# Reading an Interface: Two Helices Against a Thioredoxin-Domain Protein

The target is a bacterial thioredoxin domain-containing protein, possibly one domain of a longer chain. The binder is a minibinder of 89 residues. The structures here are computed, and so are the outcomes: no laboratory affinity measurement supports any verdict below, and each one is a prediction.

Target sequence: MVRIDFFTKKDAEYSDYMRYIITNTLQEYGGEVTLNQIPENKATEEEISRYGIEVYPTIIVSGDNMDGFEKLEGMTRKADLINVMSMYDKK

Starting design: SLRRYIEEFERVLDEAADILRRLPPDPEFARLFSQAAELLEAARAAGGGSGESPVQFSSGSEETYREAFRRLADEIERRIEELQEEARQ

The starting design lays its first two helices against a patch of the target rich in tyrosine. From helix 1, Leu13 rests on the target's Tyr17, Ala17 on Met75 and Leu20 on Tyr14, while Glu10 hydrogen-bonds to Tyr20. Asp14 lies against Arg77, and Arg21 forms a salt bridge with Asp80 despite having the like-charged Arg77 nearby. From helix 2, Phe33 sits among Tyr14, Tyr17 and Met75. Ala30 touches Glu13, Ser34 hydrogen-bonds to Asp16, and Ala37 lies on Asp16. Leu40, Glu41 and Arg44 gather around Tyr20, with Arg44 also near the like-charged Lys78.

This design is the first baseline. Each new design changes the current baseline, and its replacements are kept only if it is superior by the score.

## 1. Positions 17 and 41

What happens when a small contact gains a long charged chain and an acid loses its charge? The replacements are alanine 17 to lysine, on helix 1 against the target's Met75, and glutamate 41 to glutamine, on helix 2 against Tyr20.

The design is inferior by the score, and the baseline stays. The model gives no reliable placement, so the new contacts cannot be read. Lysine's size and charge may suit the space beside Met75 poorly, but the two replacements are not separated.

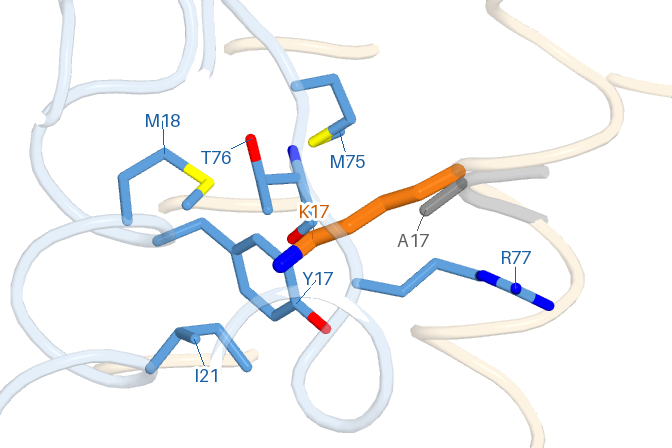
Alanine 17 to lysine, laid onto the earlier design's pose near the target's Tyr17, Met75 and Arg77; the old side chain is gray, the new one orange and the target's residues blue. Throughout, dashed lines are the polar contacts of just the one model drawn; the text follows the consensus of the predictions, so the two can differ.

## 2. Position 40

Can one flexible nonpolar side chain stand in for another? Here the only replacement is leucine 40 to methionine, on helix 2, where the leucine lies against the target's Tyr20.

Predicted affinity is lower, so leucine stays in the baseline. The modelled pose is too uncertain to show what Met40 touches. Both side chains are nonpolar, so polarity does not explain the result; the shape of leucine may matter.

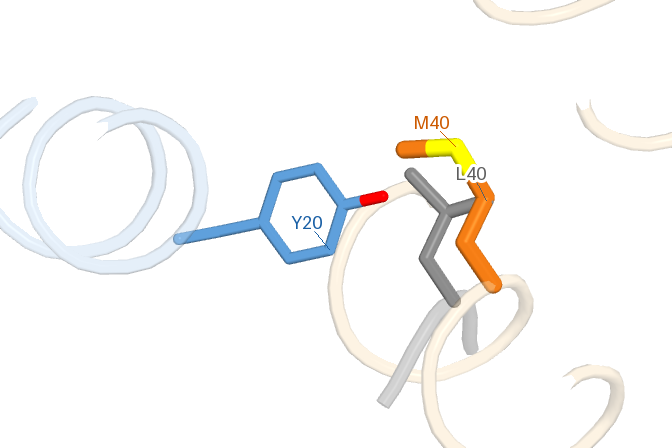
Leucine 40 to methionine, with the target's Tyr20.

## 3. Positions 30 and 40

Does branching help on helix 2? This design combines alanine 30 to valine, where the alanine touches the target's Glu13, with leucine 40 to isoleucine, again at Tyr20.

By the score, the pair is inferior to the baseline, which is unchanged. No dependable contacts can be assigned to either new residue. Valine is bulkier than alanine and may crowd the site near Glu13, but the change at position 40 could equally be responsible.

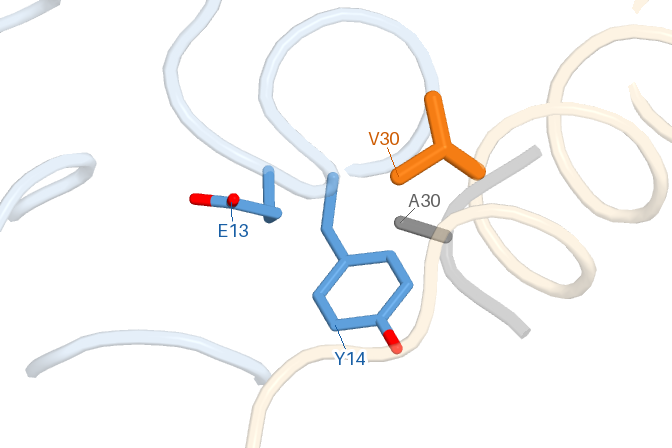
Alanine 30 to valine, with the target's Glu13 and Tyr14.

## 4. Positions 13, 30 and 33

What if the nonpolar center is redrawn in three places? Leucine 13 to tyrosine changes the helix 1 contact with the target's Tyr17. On helix 2, alanine 30 to glycine trims the contact with Glu13, and phenylalanine 33 to lysine replaces the ring among Tyr14, Tyr17 and Met75.

The design is inferior, with lower predicted affinity, and nothing is carried forward. Its pose cannot be trusted in detail. A likely contributor is Lys33, which puts a charge where an aromatic ring had nonpolar and aromatic neighbors.

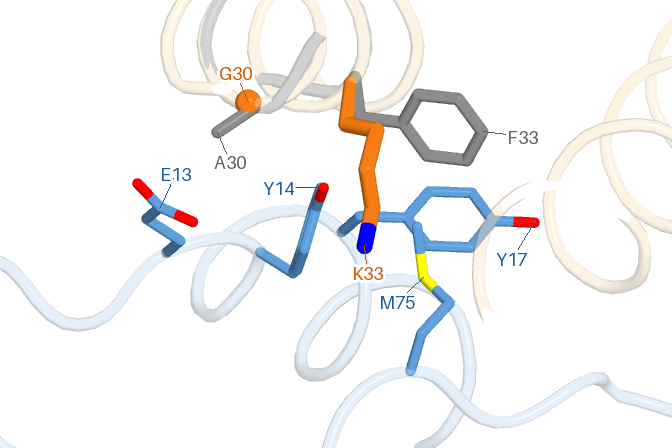
Phenylalanine 33 to lysine and alanine 30 to glycine, laid onto the earlier design's pose near the target's Glu13, Tyr14, Tyr17 and Met75.

## 5. Positions 13, 20 and 34

Would larger rings grip a tyrosine-rich surface more firmly? On helix 1, leucine 13 to tryptophan faces the target's Tyr17 and leucine 20 to tryptophan faces Tyr14. On helix 2, serine 34 to histidine alters a residue that hydrogen-bonds to Asp16.

Predicted affinity falls below that of the baseline, which remains in place. The new contacts are unresolved. All three side chains are larger than those they replace, so crowding is a reasonable suspicion, though not one that can be pinned on a single position.

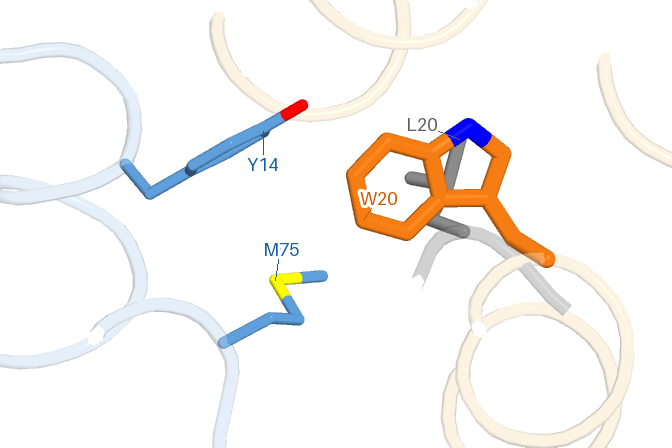
Leucine 20 to tryptophan, with the target's Tyr14 and Met75.

## 6. Positions 14, 33 and 44

How does the interface respond when its charges are rearranged? Aspartate 14 to asparagine neutralizes a helix 1 residue lying against the target's Arg77. Phenylalanine 33 to arginine changes the helix 2 ring among Tyr14, Tyr17 and Met75. Arginine 44 to glutamate reverses the charge of a residue that hydrogen-bonds to Tyr20 and sits near Lys78.

This design is inferior by the score, and the baseline holds. The model does not settle on a clear arrangement. Asn14 gives up a negative charge beside Arg77, and Arg33 puts a charge in a largely nonpolar spot; either could contribute.

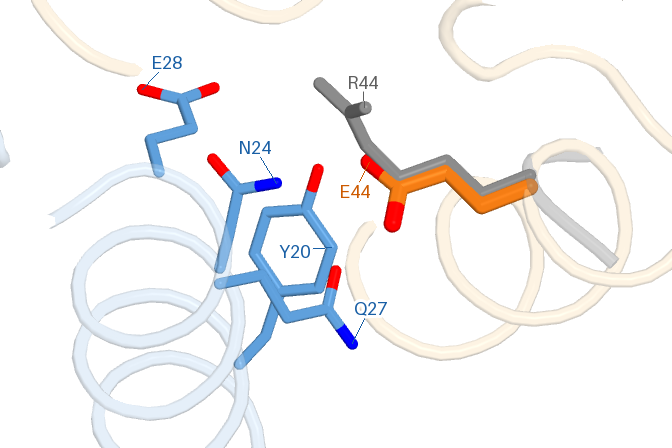
Arginine 44 to glutamate, laid onto the earlier design's pose near the target's Tyr20, Asn24 and Glu28.

## 7. Position 10

Can an aromatic ring replace a hydrogen bond? The single replacement is glutamate 10 to phenylalanine, on helix 1, where the glutamate hydrogen-bonds to the target's Tyr20.

The answer is an inferior score, and Glu10 is retained. Phe10 has no dependable modelled contacts. Its side chain cannot form a conventional hydrogen bond, so losing that link to Tyr20 is the likely cost.

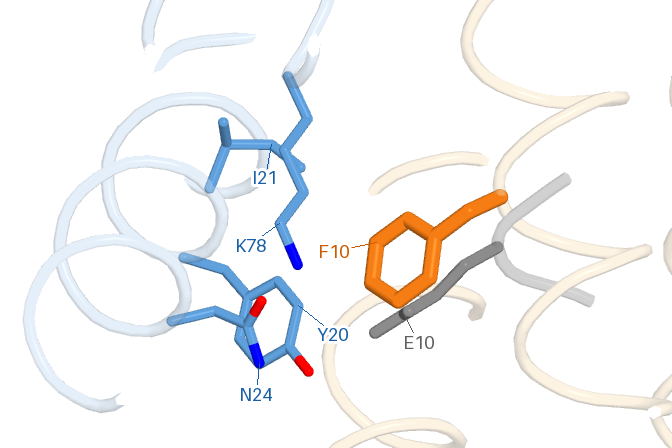
Glutamate 10 to phenylalanine, with the target's Tyr20, Asn24 and Lys78.

## 8. Positions 40 and 41

What if the helix 2 contacts with Tyr20 become more polar and more compact? Leucine 40 to lysine introduces a charge, while glutamate 41 to aspartate keeps its charge on a shorter chain. Both original residues lie against the target's Tyr20.

Predicted affinity is lower than the baseline's, and neither replacement is kept. The pose is again too doubtful to interpret. Lysine gives up leucine's nonpolar character, which probably hurts, although Asp41 may share the blame.

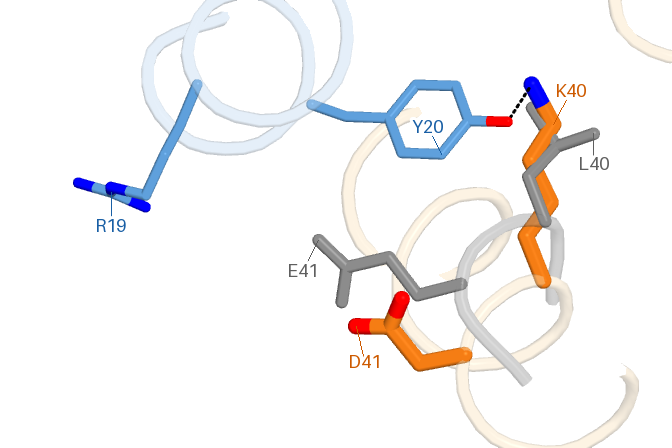
Leucine 40 to lysine and glutamate 41 to aspartate, with the target's Arg19 and Tyr20.

## 9. Position 10

Could a side chain of opposite charge serve beside Tyr20? The replacement is glutamate 10 to arginine, at the same helix 1 position that hydrogen-bonds to the target's Tyr20.

It is inferior by the score, so the baseline still carries Glu10. No firm contacts emerge for Arg10. Arginine can hydrogen-bond, but it reverses the charge; the acidic group of glutamate may be what suits this spot.

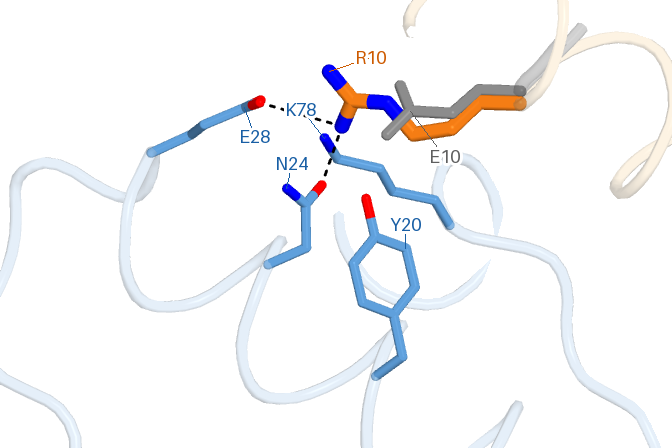
Glutamate 10 to arginine, with the target's Tyr20, Asn24, Glu28 and Lys78.

## 10. Position 18

Does a residue at the edge of the interface matter? Aspartate 18 to alanine removes a charge from helix 1, where the aspartate makes only marginal contact with the target's Arg77.

The score is about level with the baseline's, so the design offers no predicted gain and Asp18 stays. Ala18 also has only a slight contact with Arg77. With so little touching before or after, a small effect is unsurprising.

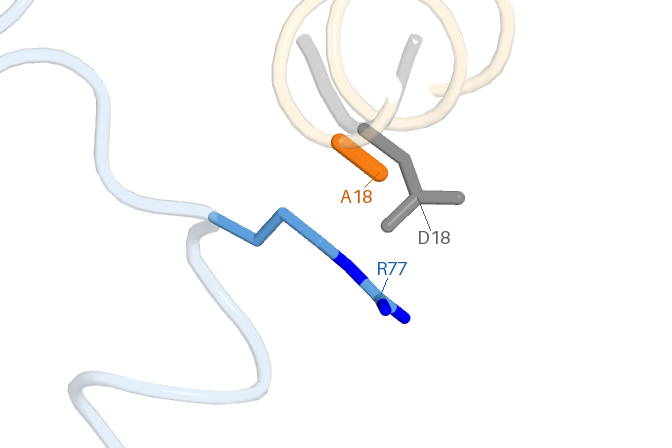
Aspartate 18 to alanine, with the target's Arg77.

## 11. Positions 26 and 40

What does a nonpolar residue do in the loop between the helices? Aspartate 26 to isoleucine changes a loop residue with slight contacts to the target's Glu13 and Tyr14. It is paired with leucine 40 to lysine, at Tyr20.

The combination is inferior, and the baseline does not move. Neither new residue has a readable contact. Lys40 again gives up a nonpolar side chain at Tyr20, a plausible cause, but the effect of Ile26 remains unknown.

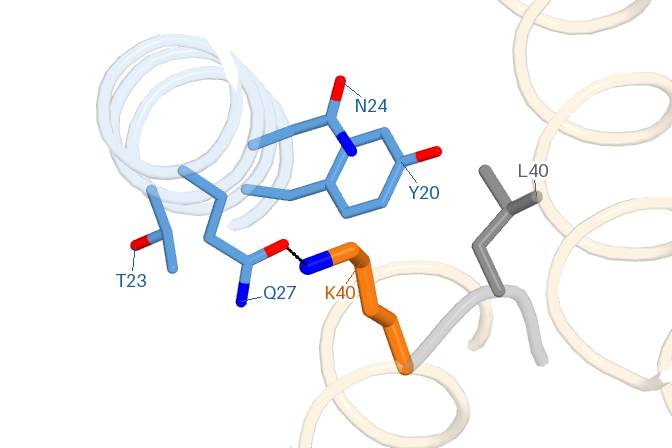
Leucine 40 to lysine, with the target's Tyr20, Thr23, Asn24 and Gln27.

## 12. Positions 13 and 44

Can two new rings strengthen the contacts with two target tyrosines? Leucine 13 to phenylalanine faces the target's Tyr17 from helix 1. Arginine 44 to tyrosine, on helix 2, replaces a side chain that hydrogen-bonds to Tyr20 and lies near Lys78.

Predicted affinity is lower, and both original residues stay. The model leaves the new contacts undefined. Phe13 is bulkier than leucine and may fit less well, but this pair alone cannot say which ring is at fault.

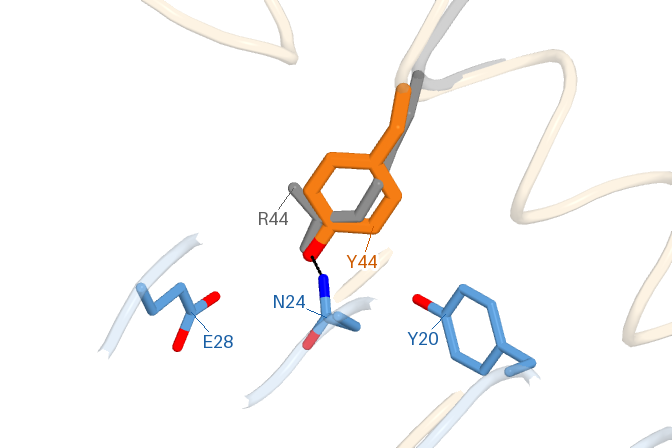
Arginine 44 to tyrosine, with the target's Tyr20, Asn24 and Glu28.

## 13. Positions 18, 30 and 59

What follows from a charge reversal at the edge, a small polar group near the center and a change farther away? Aspartate 18 to lysine is on helix 1, in slight contact with the target's Arg77. Alanine 30 to serine is on helix 2, against Glu13. Serine 59 to aspartate is in a loop with no steady target contact.

The design is superior by the score and becomes the new baseline, carrying all three replacements. Ser30 touches Glu13 and Tyr14, and its side chain hydrogen-bonds to the backbone of Tyr14. Lys18 lies against Arg77 despite their like charges, and Asp59 still has no steady contact. Elsewhere, Asp14 forms a salt bridge with Arg77, Arg21 reaches Met75, and Pro25 touches Glu13. The added hydrogen bond may help, but the gain belongs to the set.

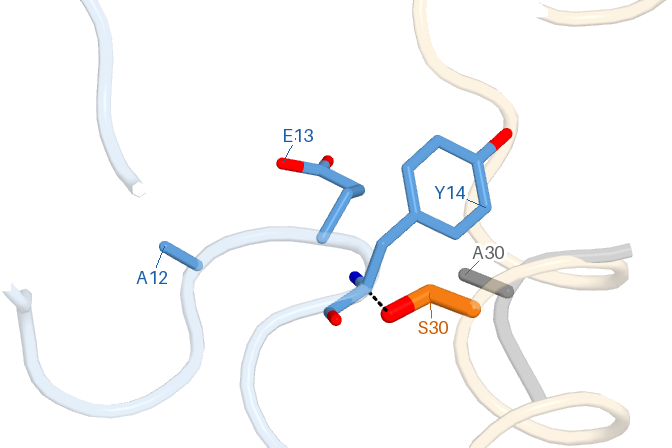
Alanine 30 to serine, with the target's Ala12, Glu13 and Tyr14.

## 14. Positions 21 and 44

Can the interface tolerate giving up two arginines? Arginine 21 to glutamate changes a helix 1 residue that touches the target's Met75, forms a salt bridge with Asp80 and sits near Arg77. Arginine 44 to tyrosine changes the helix 2 residue that hydrogen-bonds to Tyr20 and lies near Lys78.

Predicted affinity is higher, and both replacements enter the baseline. The contacts are mixed: Glu21 now sits near the like-charged Asp80, and Tyr44 only grazes Tyr20 and Asn24. Leu20 gains Met75 and Ala37 gains Tyr20, while Phe33 loses Tyr14. Removing positive charges near Arg77 and Lys78 may help, but the contacts do not fully explain the result.

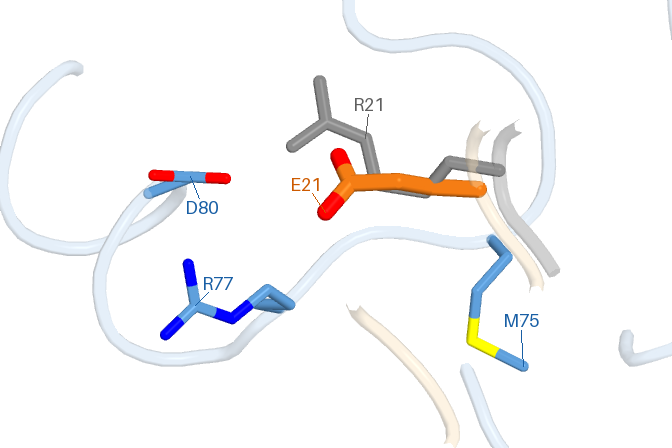
Arginine 21 to glutamate, with the target's Met75, Arg77 and Asp80.

## 15. Positions 29, 33 and 41

How much polarity can helix 2 absorb? Phenylalanine 29 to tyrosine adds a hydroxyl to a ring resting on the target's Tyr14. Phenylalanine 33 to arginine replaces the ring against Tyr17 and Met75. Glutamate 41 to arginine reverses a charge beside Tyr20.

The design is far inferior by the score, and the baseline is untouched. Its new contacts cannot be placed with confidence. Arg33 again brings charge to a mostly nonpolar site, a probable part of the loss, though three changes act together.

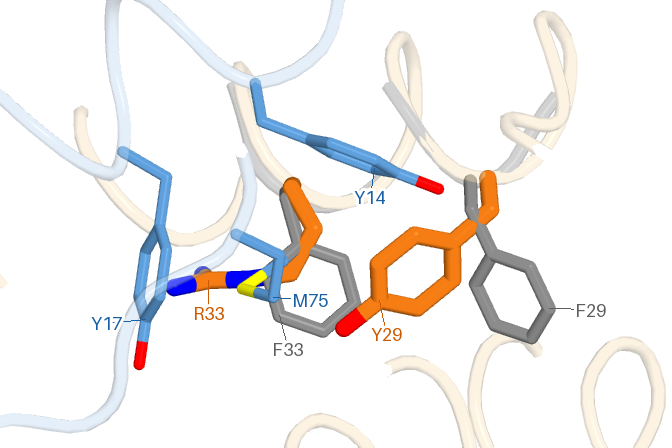
Phenylalanine 33 to arginine and phenylalanine 29 to tyrosine, laid onto the earlier design's pose near the target's Tyr14, Tyr17 and Met75.

## 16. Position 26

Does the loop need its acid? The lone replacement is aspartate 26 to serine, between the two helices, where the aspartate's backbone hydrogen-bonds to the target's Tyr14.

The design is superior by the score, and Ser26 joins the baseline. Its backbone keeps the hydrogen bond to Tyr14. Glu21 gains contact with Met75, while Leu20 loses Tyr14. Serine removes a negative charge from the neighborhood of the target's Glu13, which may ease repulsion.

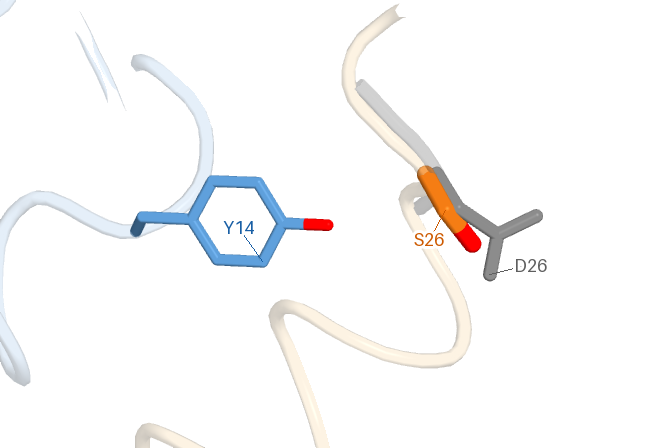
Aspartate 26 to serine, with the target's Tyr14.

## 17. Positions 13, 17 and 33

Can aliphatic side chains rebuild the nonpolar center? On helix 1, leucine 13 to isoleucine faces the target's Tyr17, and alanine 17 to leucine faces Met75 and Arg77. On helix 2, phenylalanine 33 to isoleucine replaces the ring against Tyr17 and Met75.

Predicted affinity is far lower, and none of the three is adopted. The arrangement is too uncertain to describe. All the new side chains are nonpolar, so polarity is not the problem; losing the aromatic ring at position 33 may be, but the effects are not separated.

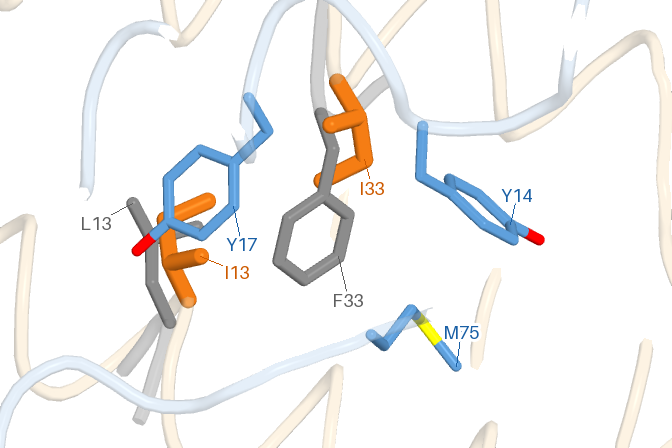
Phenylalanine 33 to isoleucine and leucine 13 to isoleucine, with the target's Tyr14, Tyr17 and Met75.

## The final design

The overall best is the design from section 16. It differs from the start by lysine 18, glutamate 21, serine 26, serine 30, tyrosine 44 and aspartate 59. It is far superior to the starting design by the score, with a confidently modelled interface.

Final design: SLRRYIEEFERVLDEAAKILERLPPSPEFSRLFSQAAELLEAAYAAGGGSGESPVQFSDGSEETYREAFRRLADEIERRIEELQEEARQ

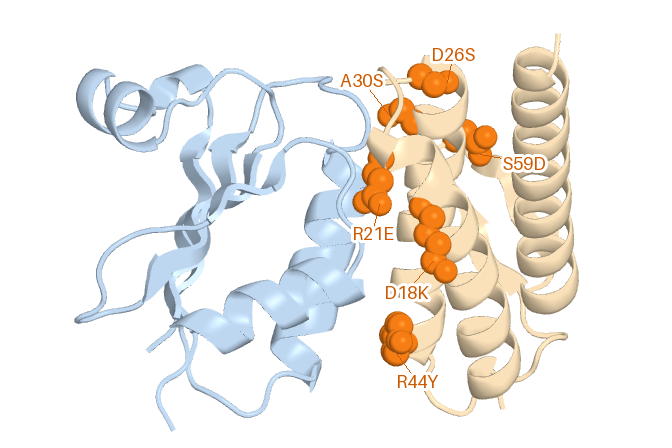
The whole final complex, with the target in pale blue, the binder in pale orange and the side chains that differ from the start as orange spheres.

## What this target wants from a binder

The predictions favor a nonpolar center that fits closely. Leu13 and Phe33 meet the target's Tyr17, and Phe33 also meets Met75. Every design that changes either residue is inferior, though always alongside other replacements. Phe29 on Tyr14 and Ala17 by Met75 and Arg77 are also best left alone on present evidence, with the same caution. At position 40, leucine is favored against Tyr20: methionine alone is inferior, and so are the combinations containing isoleucine or lysine.

Polar groups matter at particular places. Glu10 is well supported beside Tyr20, since phenylalanine and arginine each fail to match it when tried alone. Asp14 suits Arg77 through opposite charge. Near Glu13 and Tyr14, small polar residues are favored: Ser26 improves the prediction by itself, while Ser30 does so only as part of a set.

The edges are more permissive but harder to read. Position 18 tolerates alanine, and lysine there appears in a superior set. Glu21 and Tyr44 arrive together in a superior design, yet Tyr44 is also part of an inferior one, so its value may depend on its partners.

The predictions advise against charge at position 33, extra bulk in the center and swaps that preserve polarity but ignore shape. They also suggest testing replacements singly, because many of these lessons rest on combinations.